Reading a minibinder interface on a BrnT toxin

The target, a bacterial toxin of the BrnT family: MELIEFEWDDHKASMNRQKHGISFAEAVTIWKDDSALEIADPDHSDDEDRWIRLGMTDQFKTLVVVFVEKSPGIRVRVISARKATSKENEQYFARRL

The starting design, a 71-residue minibinder: HNFSPSEISTMHAFADKALKLAKQKDKKSLELLLEEFRDYMLEVFAENGLGETAEENFQEIRDALIAIANN

Co-folded model of the target and the binder:
Amino acid sequence: MELIEFEWDDHKASMNRQKHGISFAEAVTIWKDDSALEIADPDHSDDEDRWIRLGMTDQFKTLVVVFVEKSPGIRVRVISARKATSKENEQYFARRL
Amino acid sequence: HNFSPSEISTMHAFADKALKLAKQKDKKSLELLLEEFRDYMLEVFAENGLGETAEENFQEIRDALIAIANN
């Protein structure tokens, strides 16, 4: 696992749990996945560059996590987390080593 | 509850072996390995108090690997 500090808005975490059934505490475990994929999020790039991480949690569930880097490689703010769709999960495995 | 490092490593090893078989289109070997993977995953999840999520999580992994094998 990288030495990353994770943060999030508690209200957004609560809403995400209600909407998607995913806690941000589980979501950040995808940073332990050396096979995770990252892509810039062009549809939501505002004042801060948003990224999407597609990775497997420590409970072996594949998630899509939207995040921003507050300090590159050091601090990550989680914006949302949801289960990967079937096609996203297929993409995850197709590129996994 | 957390999985041990050994349990995590073993589950990833199953997934990687299954992925190699799927890419090779070796569907019979893939199905046999997936049965072993399922049995292991269900056992480990149950031992760690996560037995109720195991089948769903495994099935999503299985579906992805089968789709790759059929591609």

The binder has three helices and sits on a patch of the target made of strand residues M56, F60, K61 and K83, loop residues D58, Q59 and R96, and helical residues N89, E90, F93 and A94. Binder helix 1 runs past target F60, F93 and R96, helix 2 touches target Q59 and F60, and helix 3 stretches from target Q59 to A94. Every structure and binding outcome here comes from computation, not measurement. All substitutions are in the binder, and each mutant is compared with the current lead, which at first is the starting design.

1. K23F replaces a helix 1 lysine that hydrogen-bonds to the backbone of target A94. Predicted binding is sharply reduced, and the mutant is dropped. The phenylalanine lies against target A94 and L97 but cannot make the hydrogen bond. Its broad, rigid ring may be a poor fit beside the end of the target's helix.

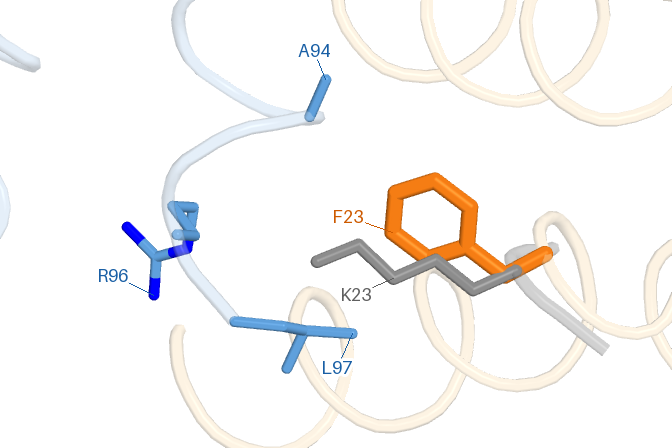
K23F beside target A94, R96 and L97, with the old side chain in gray, the new one in orange and target residues in blue. Here and below, any dashes link polar atoms that lie close in one sampled model; only those that persist from model to model count as bonds in the text.

2. In helix 2, F45 rests against target Q59 and F60, and F45H swaps its ring for a smaller, more polar one. This is predicted to diminish binding greatly. The histidine only grazes target Q59 and leaves F60. Binder F37 and I61 now reach target F60, and binder F3 reaches Q59, but these apparently cannot replace a nonpolar ring at position 45.

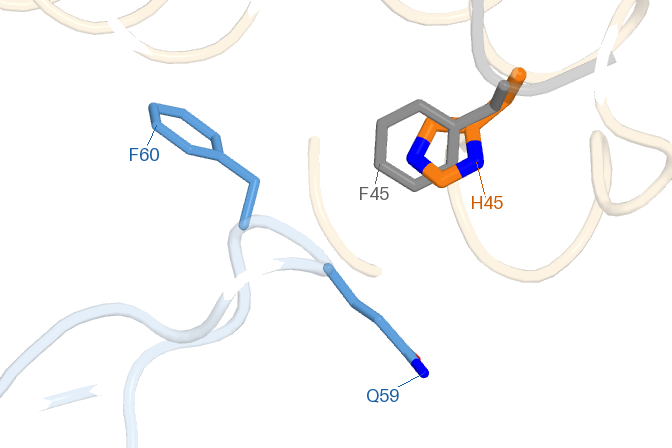
F45H with target Q59 and F60.

3. A64H enlarges a helix 3 alanine that sits against target N89 and F93. Predicted binding falls steeply, and the mutant cannot be placed on the target with confidence. There are thus no new contacts to read, but the likely explanation is that the helices approach too closely here to admit a ring.

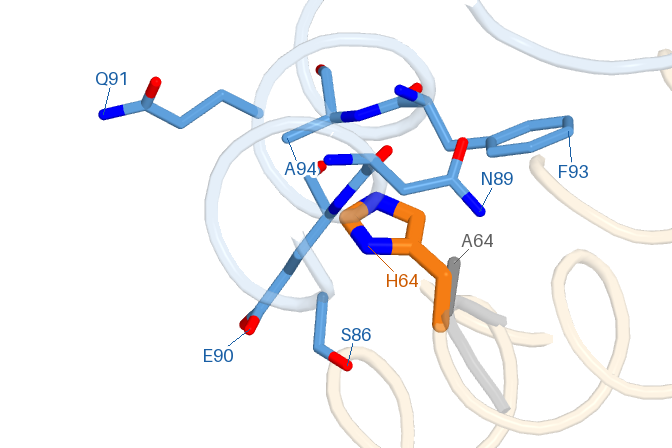
A64H laid onto the current lead's pose, among target S86, N89, E90, F93 and A94.

4. D16K reverses the charge of a helix 1 aspartate that forms a salt bridge with target R96. The result is a large reduction in predicted binding, again without a reliable model of the complex. A lysine would remove the bridge and put a positive charge by the arginine, which plausibly accounts for the loss.

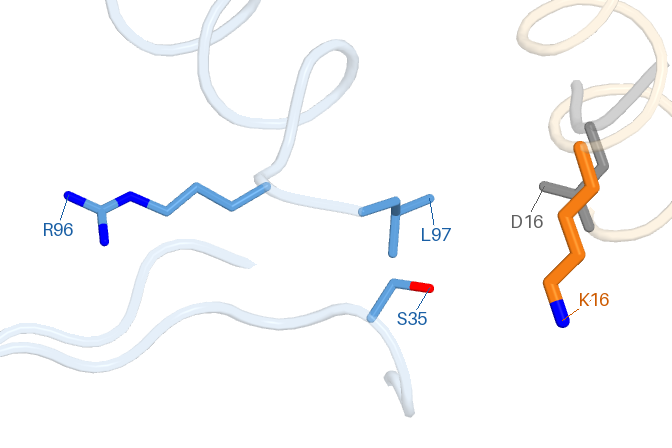
D16K near target S35, R96 and L97.

5. Helix 3 receives L50E, E60M and A67S together. Binder L50 touches target Q59, binder E60 has a salt bridge to target K83 and a backbone hydrogen bond to N89, and binder A67 lies against target E90. Predicted binding is reduced. The new glutamate hardly reaches target Q59, the methionine keeps the backbone bond and leans on target N89 but gives up the bridge, and the serine hydrogen-bonds to target E90. Binder F45 also slips off target F60. The lost bridge and looser packing are reasonable suspects, though the substitutions cannot be separated.

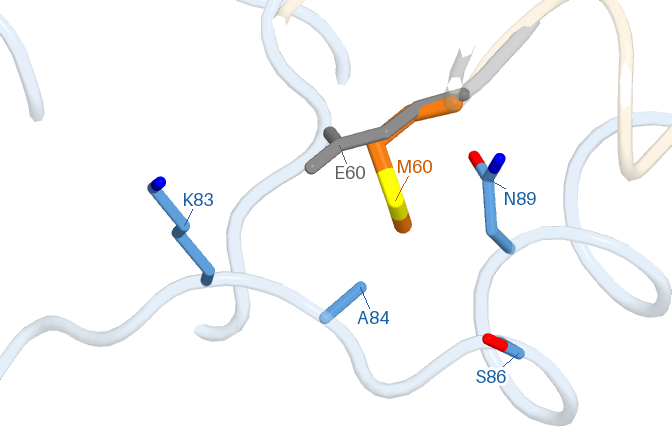
E60M with target K83, A84, S86 and N89.

6. I61M alters the helix 3 isoleucine that contacts target M56 and F93. It is predicted to diminish binding, so the starting design remains the current lead. The methionine keeps target F93 but loses M56, and binder F45 again parts from target F60. A branched, stiffer side chain probably fills this space better than a flexible one of similar size.

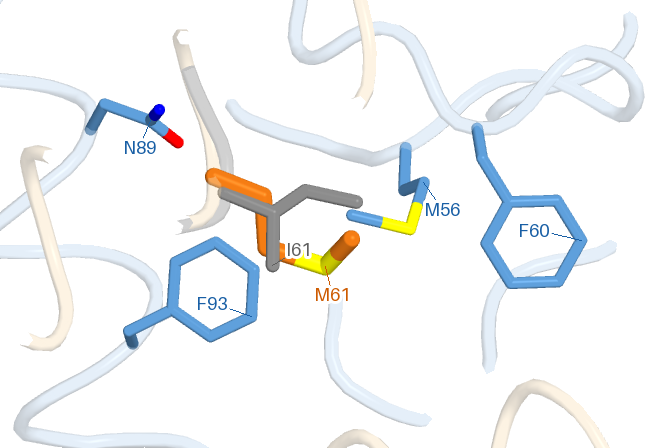
I61M among target M56, F60, N89 and F93.

7. This mutant combines H12A, N57V and I68L. In helix 1, H12 touches target F60 and hydrogen-bonds to R96. In helix 3, N57 bonds to the backbone of target Q59 and lies along K61, while I68 meets target F93 and A94. Predicted binding is greatly reduced, and no dependable docked structure emerges. Neither alanine nor valine can make side-chain hydrogen bonds, which may be the trouble, but the leucine could also contribute.

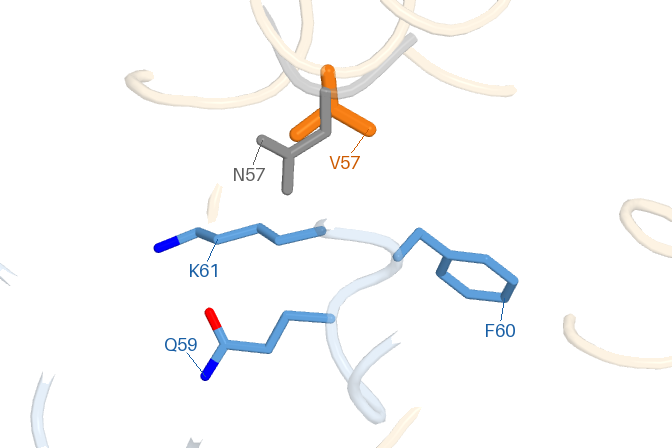
N57V beside target Q59, F60 and K61.

8. N2H, M11L and M41F come together. Binder N2, in the N-terminal loop, has no lasting contact, M11 in helix 1 rests on target F60, and M41 in helix 2 just brushes that ring. Predicted binding is improved, and this mutant becomes the current lead. Binder L11 and F41 both press against target F60, while H2 stays free. Binder K23 and N57 gain hydrogen bonds to the backbones of target R96 and F60, respectively, and binder I61 loses target M56. A snugger enclosure of target F60 is the likely benefit, although no substitution is tested alone.

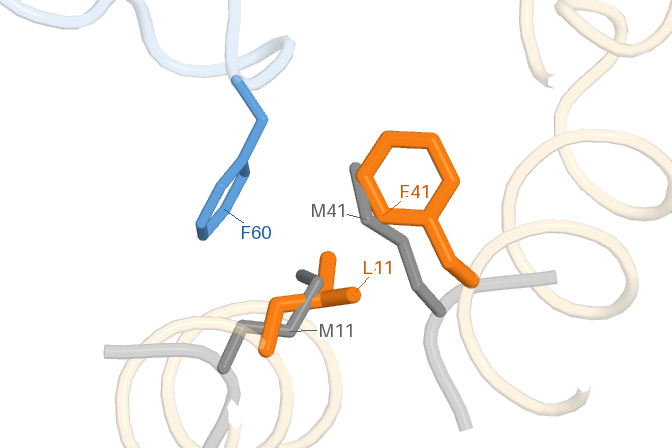
M11L and M41F around target F60.

9. E60D shortens the helix 3 acid that pairs with target K83 and makes a backbone hydrogen bond to target N89. The change is predicted to boost binding and is carried forward. The aspartate preserves these interactions. Binder I61 regains target M56, while binder N57 loses its bond to the backbone of target F60. The shorter side chain may hold the bridge with less freedom of movement, but the contacts alone do not explain the gain.

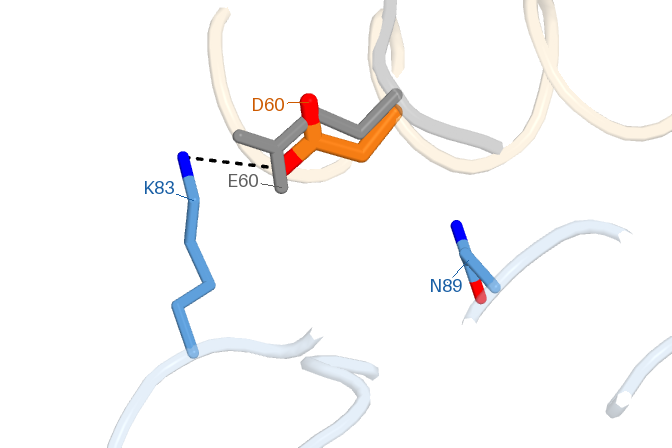
E60D with target K83 and N89.

10. E35K reverses a charge in helix 2, at a position with no persistent target contact. Predicted binding is essentially unchanged, and the current lead stays. The lysine finds no partner either, presumably because it is too far from the target for its charge to matter.

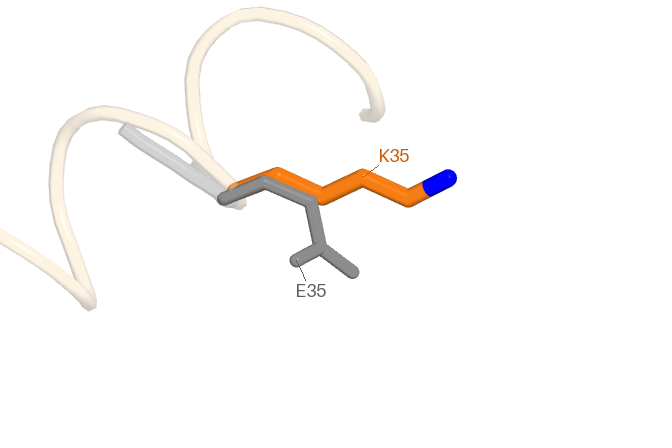
E35K, with no target residue near enough to be drawn.

11. H1S, A15I and T53R alter the N-terminus, helix 1 and helix 3, where none of the old residues steadily touches the target. Together they are predicted to boost binding, and all three enter the current lead. Binder S1 remains free, but I15 nestles among target M56, F60, F93 and R96. Binder R53 forms a salt bridge with target E26 and both hydrogen-bonds to and lies against target Q59, though it comes near the like charge of target K61. Filling the space at 15 and extending the polar edge at 53 could each help; this mutant cannot apportion the credit.

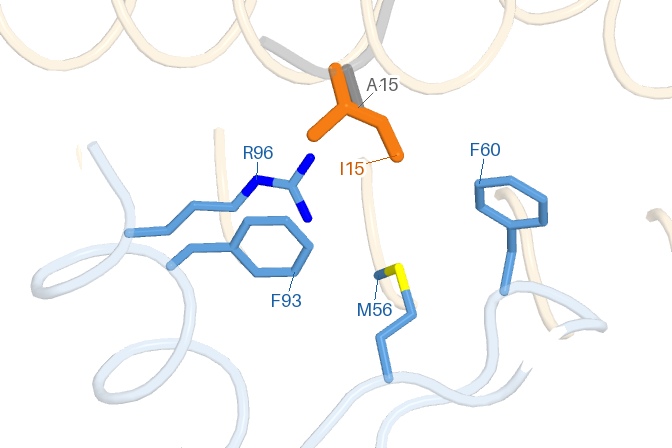
A15I among target M56, F60, F93 and R96.

12. I15T puts a smaller, partly polar residue in place of the isoleucine touching target M56, F60, F93 and R96. Predicted binding is about the same, and the isoleucine is kept. The threonine contacts only target F93, and binder F3 loses target F60. The isoleucine's extensive packing therefore seems to matter less than its appearance suggests.

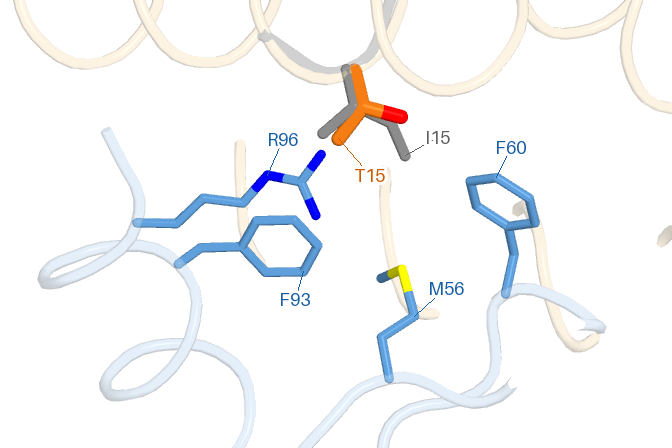
I15T with target M56, F60, F93 and R96.

13. Next are H2N, K23I and R53Y. In the current lead, binder H2 touches target Q59, K23 rests on target A94 and bonds to the backbones of A94 and R96, and R53 engages target E26 and Q59. Predicted binding shows little change, and none is adopted. The asparagine makes no steady contact, the isoleucine skims target L97, and the tyrosine skims target Q59. The lysine's hydrogen bonds appear dispensable here, suggesting that the ring was the problem in K23F, although the backgrounds differ.

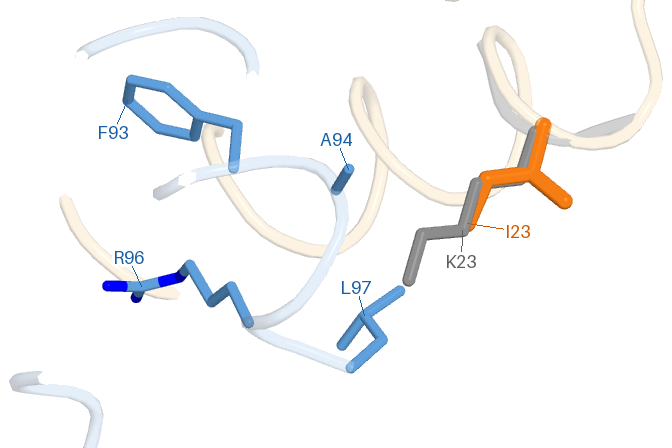
K23I beside target F93, A94, R96 and L97.

14. L19M, A64I and A67R are made together. Binder L19 in helix 1 lies on target F93 and R96, A64 on target N89 and F93, and A67 on target E90. Predicted binding is much reduced. The methionine trades target R96 for L97, the isoleucine adds target S86, and the arginine forms a salt bridge with target E90. Meanwhile binder D60 loses its backbone bond to target N89, and binder K23 its bond to target R96. Extra bulk at 64 may push helix 3 out of place, consistent with A64H, but the other substitutions could share the blame.

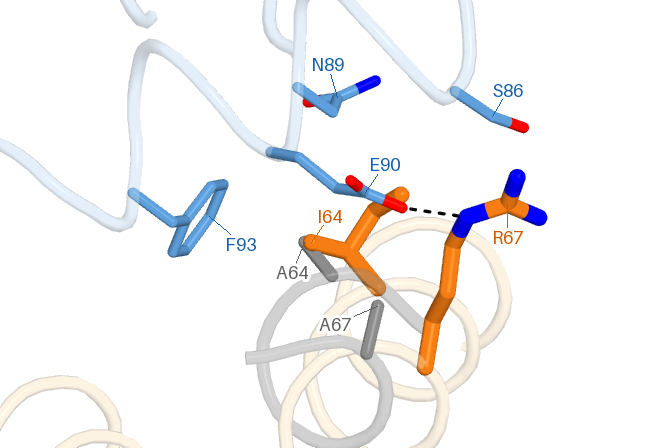
A64I and A67R with target S86, N89, E90 and F93.

15. H2F, F3L and I15V change the loop residues touching target Q59 and F60, respectively, and trim the isoleucine that lies among target M56, F60, F93 and R96. Predicted binding holds roughly level, so the current lead stands. Binder F2 has no regular contact, L3 keeps target F60, and V15 gives up only target M56. Binder I8 and I61 gain contact with target F60, while binder L65 loses target F93 and I68 loses A94. These small shifts may offset one another.

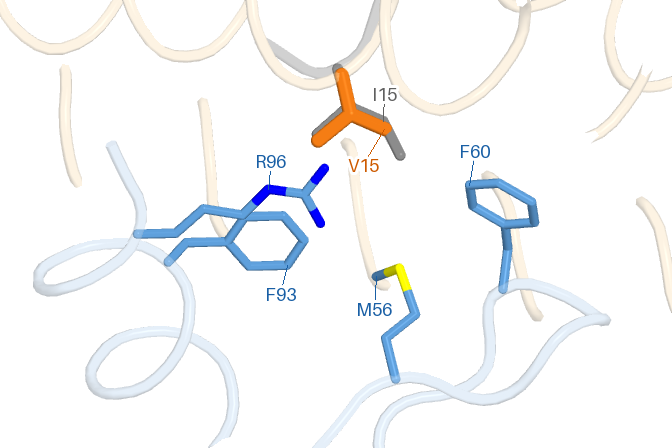
I15V among target M56, F60, F93 and R96.

16. H12N replaces the histidine that rests on target F60 and hydrogen-bonds to target R96. Predicted binding is effectively unchanged, and histidine stays. The asparagine reproduces these interactions, though binder I15 loses target M56. A compact polar side chain seems sufficient here, with or without a ring.

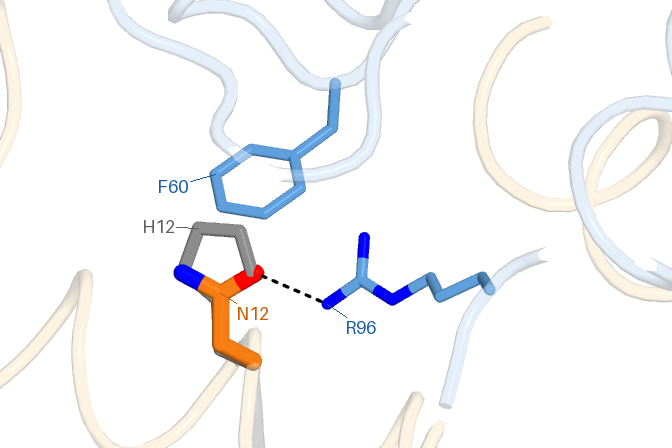
H12N with target F60 and R96.

17. R53Y, now alone, removes the arginine that pairs with target E26, bonds to target Q59 and sits near target K61. It leaves predicted binding about where it was and is not retained. The tyrosine makes only glancing contact with target Q59. Perhaps the salt bridge is worth little at this edge, or relief from the nearby lysine's charge balances its loss.

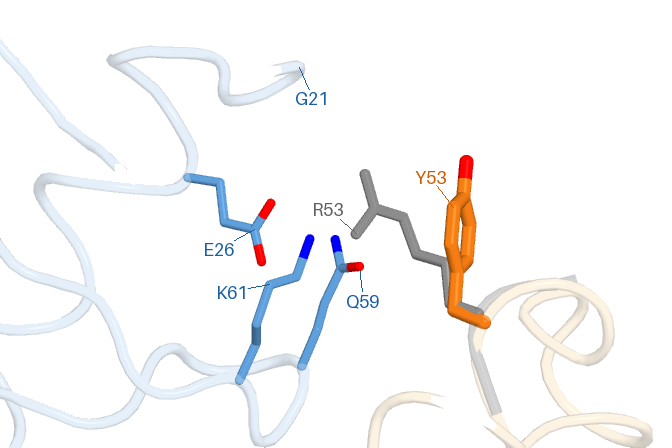
R53Y near target G21, E26, Q59 and K61.

18. F3V, H12F and A64M are combined. Binder F3 touches target F60, H12 contacts target F60 and bonds to R96, and A64 sits against target N89 and F93. The set is predicted to diminish binding severely. The valine loses steady contact, the phenylalanine spreads over target D33, M56, F60 and R96 without the hydrogen bond, and the methionine adds target E90. Binder I15 loses target F93 and R96. Crowding at 64 or 12 is a likely cause, but nothing here isolates it.

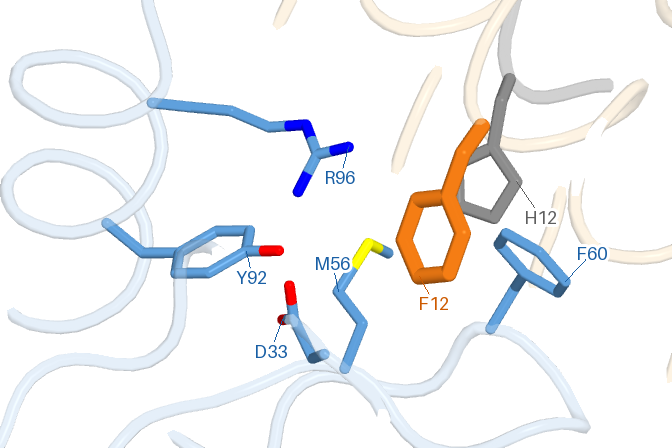
H12F among target D33, M56, F60, Y92 and R96.

The best design overall is mutant 11, which carries H1S, N2H, M11L, A15I, M41F, T53R and E60D. Its predicted binding is greatly improved over the start, and its interface is modelled with confidence.

Its sequence: SHFSPSEISTLHAFIDKALKLAKQKDKKSLELLLEEFRDYFLEVFAENGLGERAEENFQDIRDALIAIANN

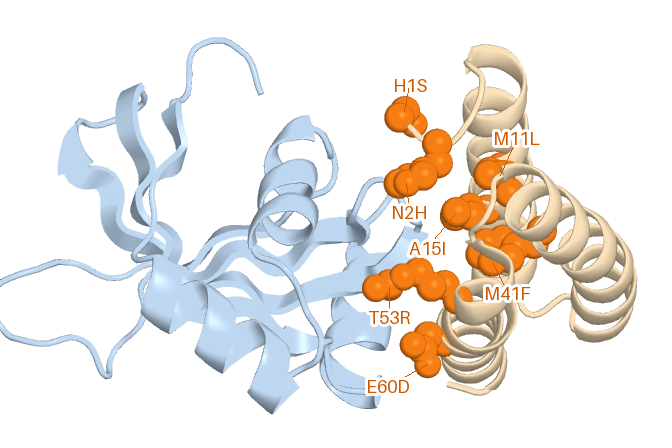
The final complex, with the target in pale blue, the binder in pale orange and side chains that differ from the start as orange spheres.

The predictions favor a nonpolar center built around target F60, M56 and F93. Binder L11, F41 and F45 surround target F60, while binder L19, I61, L65 and I68 cover target F93. The clearest preferences are phenylalanine over histidine at 45 and isoleucine over methionine at 61. Position 64 is best left as alanine, since every mutant that enlarges it has much lower predicted binding, though only histidine is tested alone.

Around that center, the predictions favor acids facing the target's basic residues: aspartate at binder 16 for target R96, and aspartate over glutamate at binder 60 for target K83. A hydrogen-bonding residue such as histidine or asparagine suits binder 12, and asparagine is the cautious choice at 57, on evidence from a combined mutant only. Binder positions 2, 35 and 53 tolerate the changes tried, and 15 accepts isoleucine, valine or threonine. The things to avoid are bulk at 64, a positive charge at 16, a polar ring at 45 and phenylalanine at 23.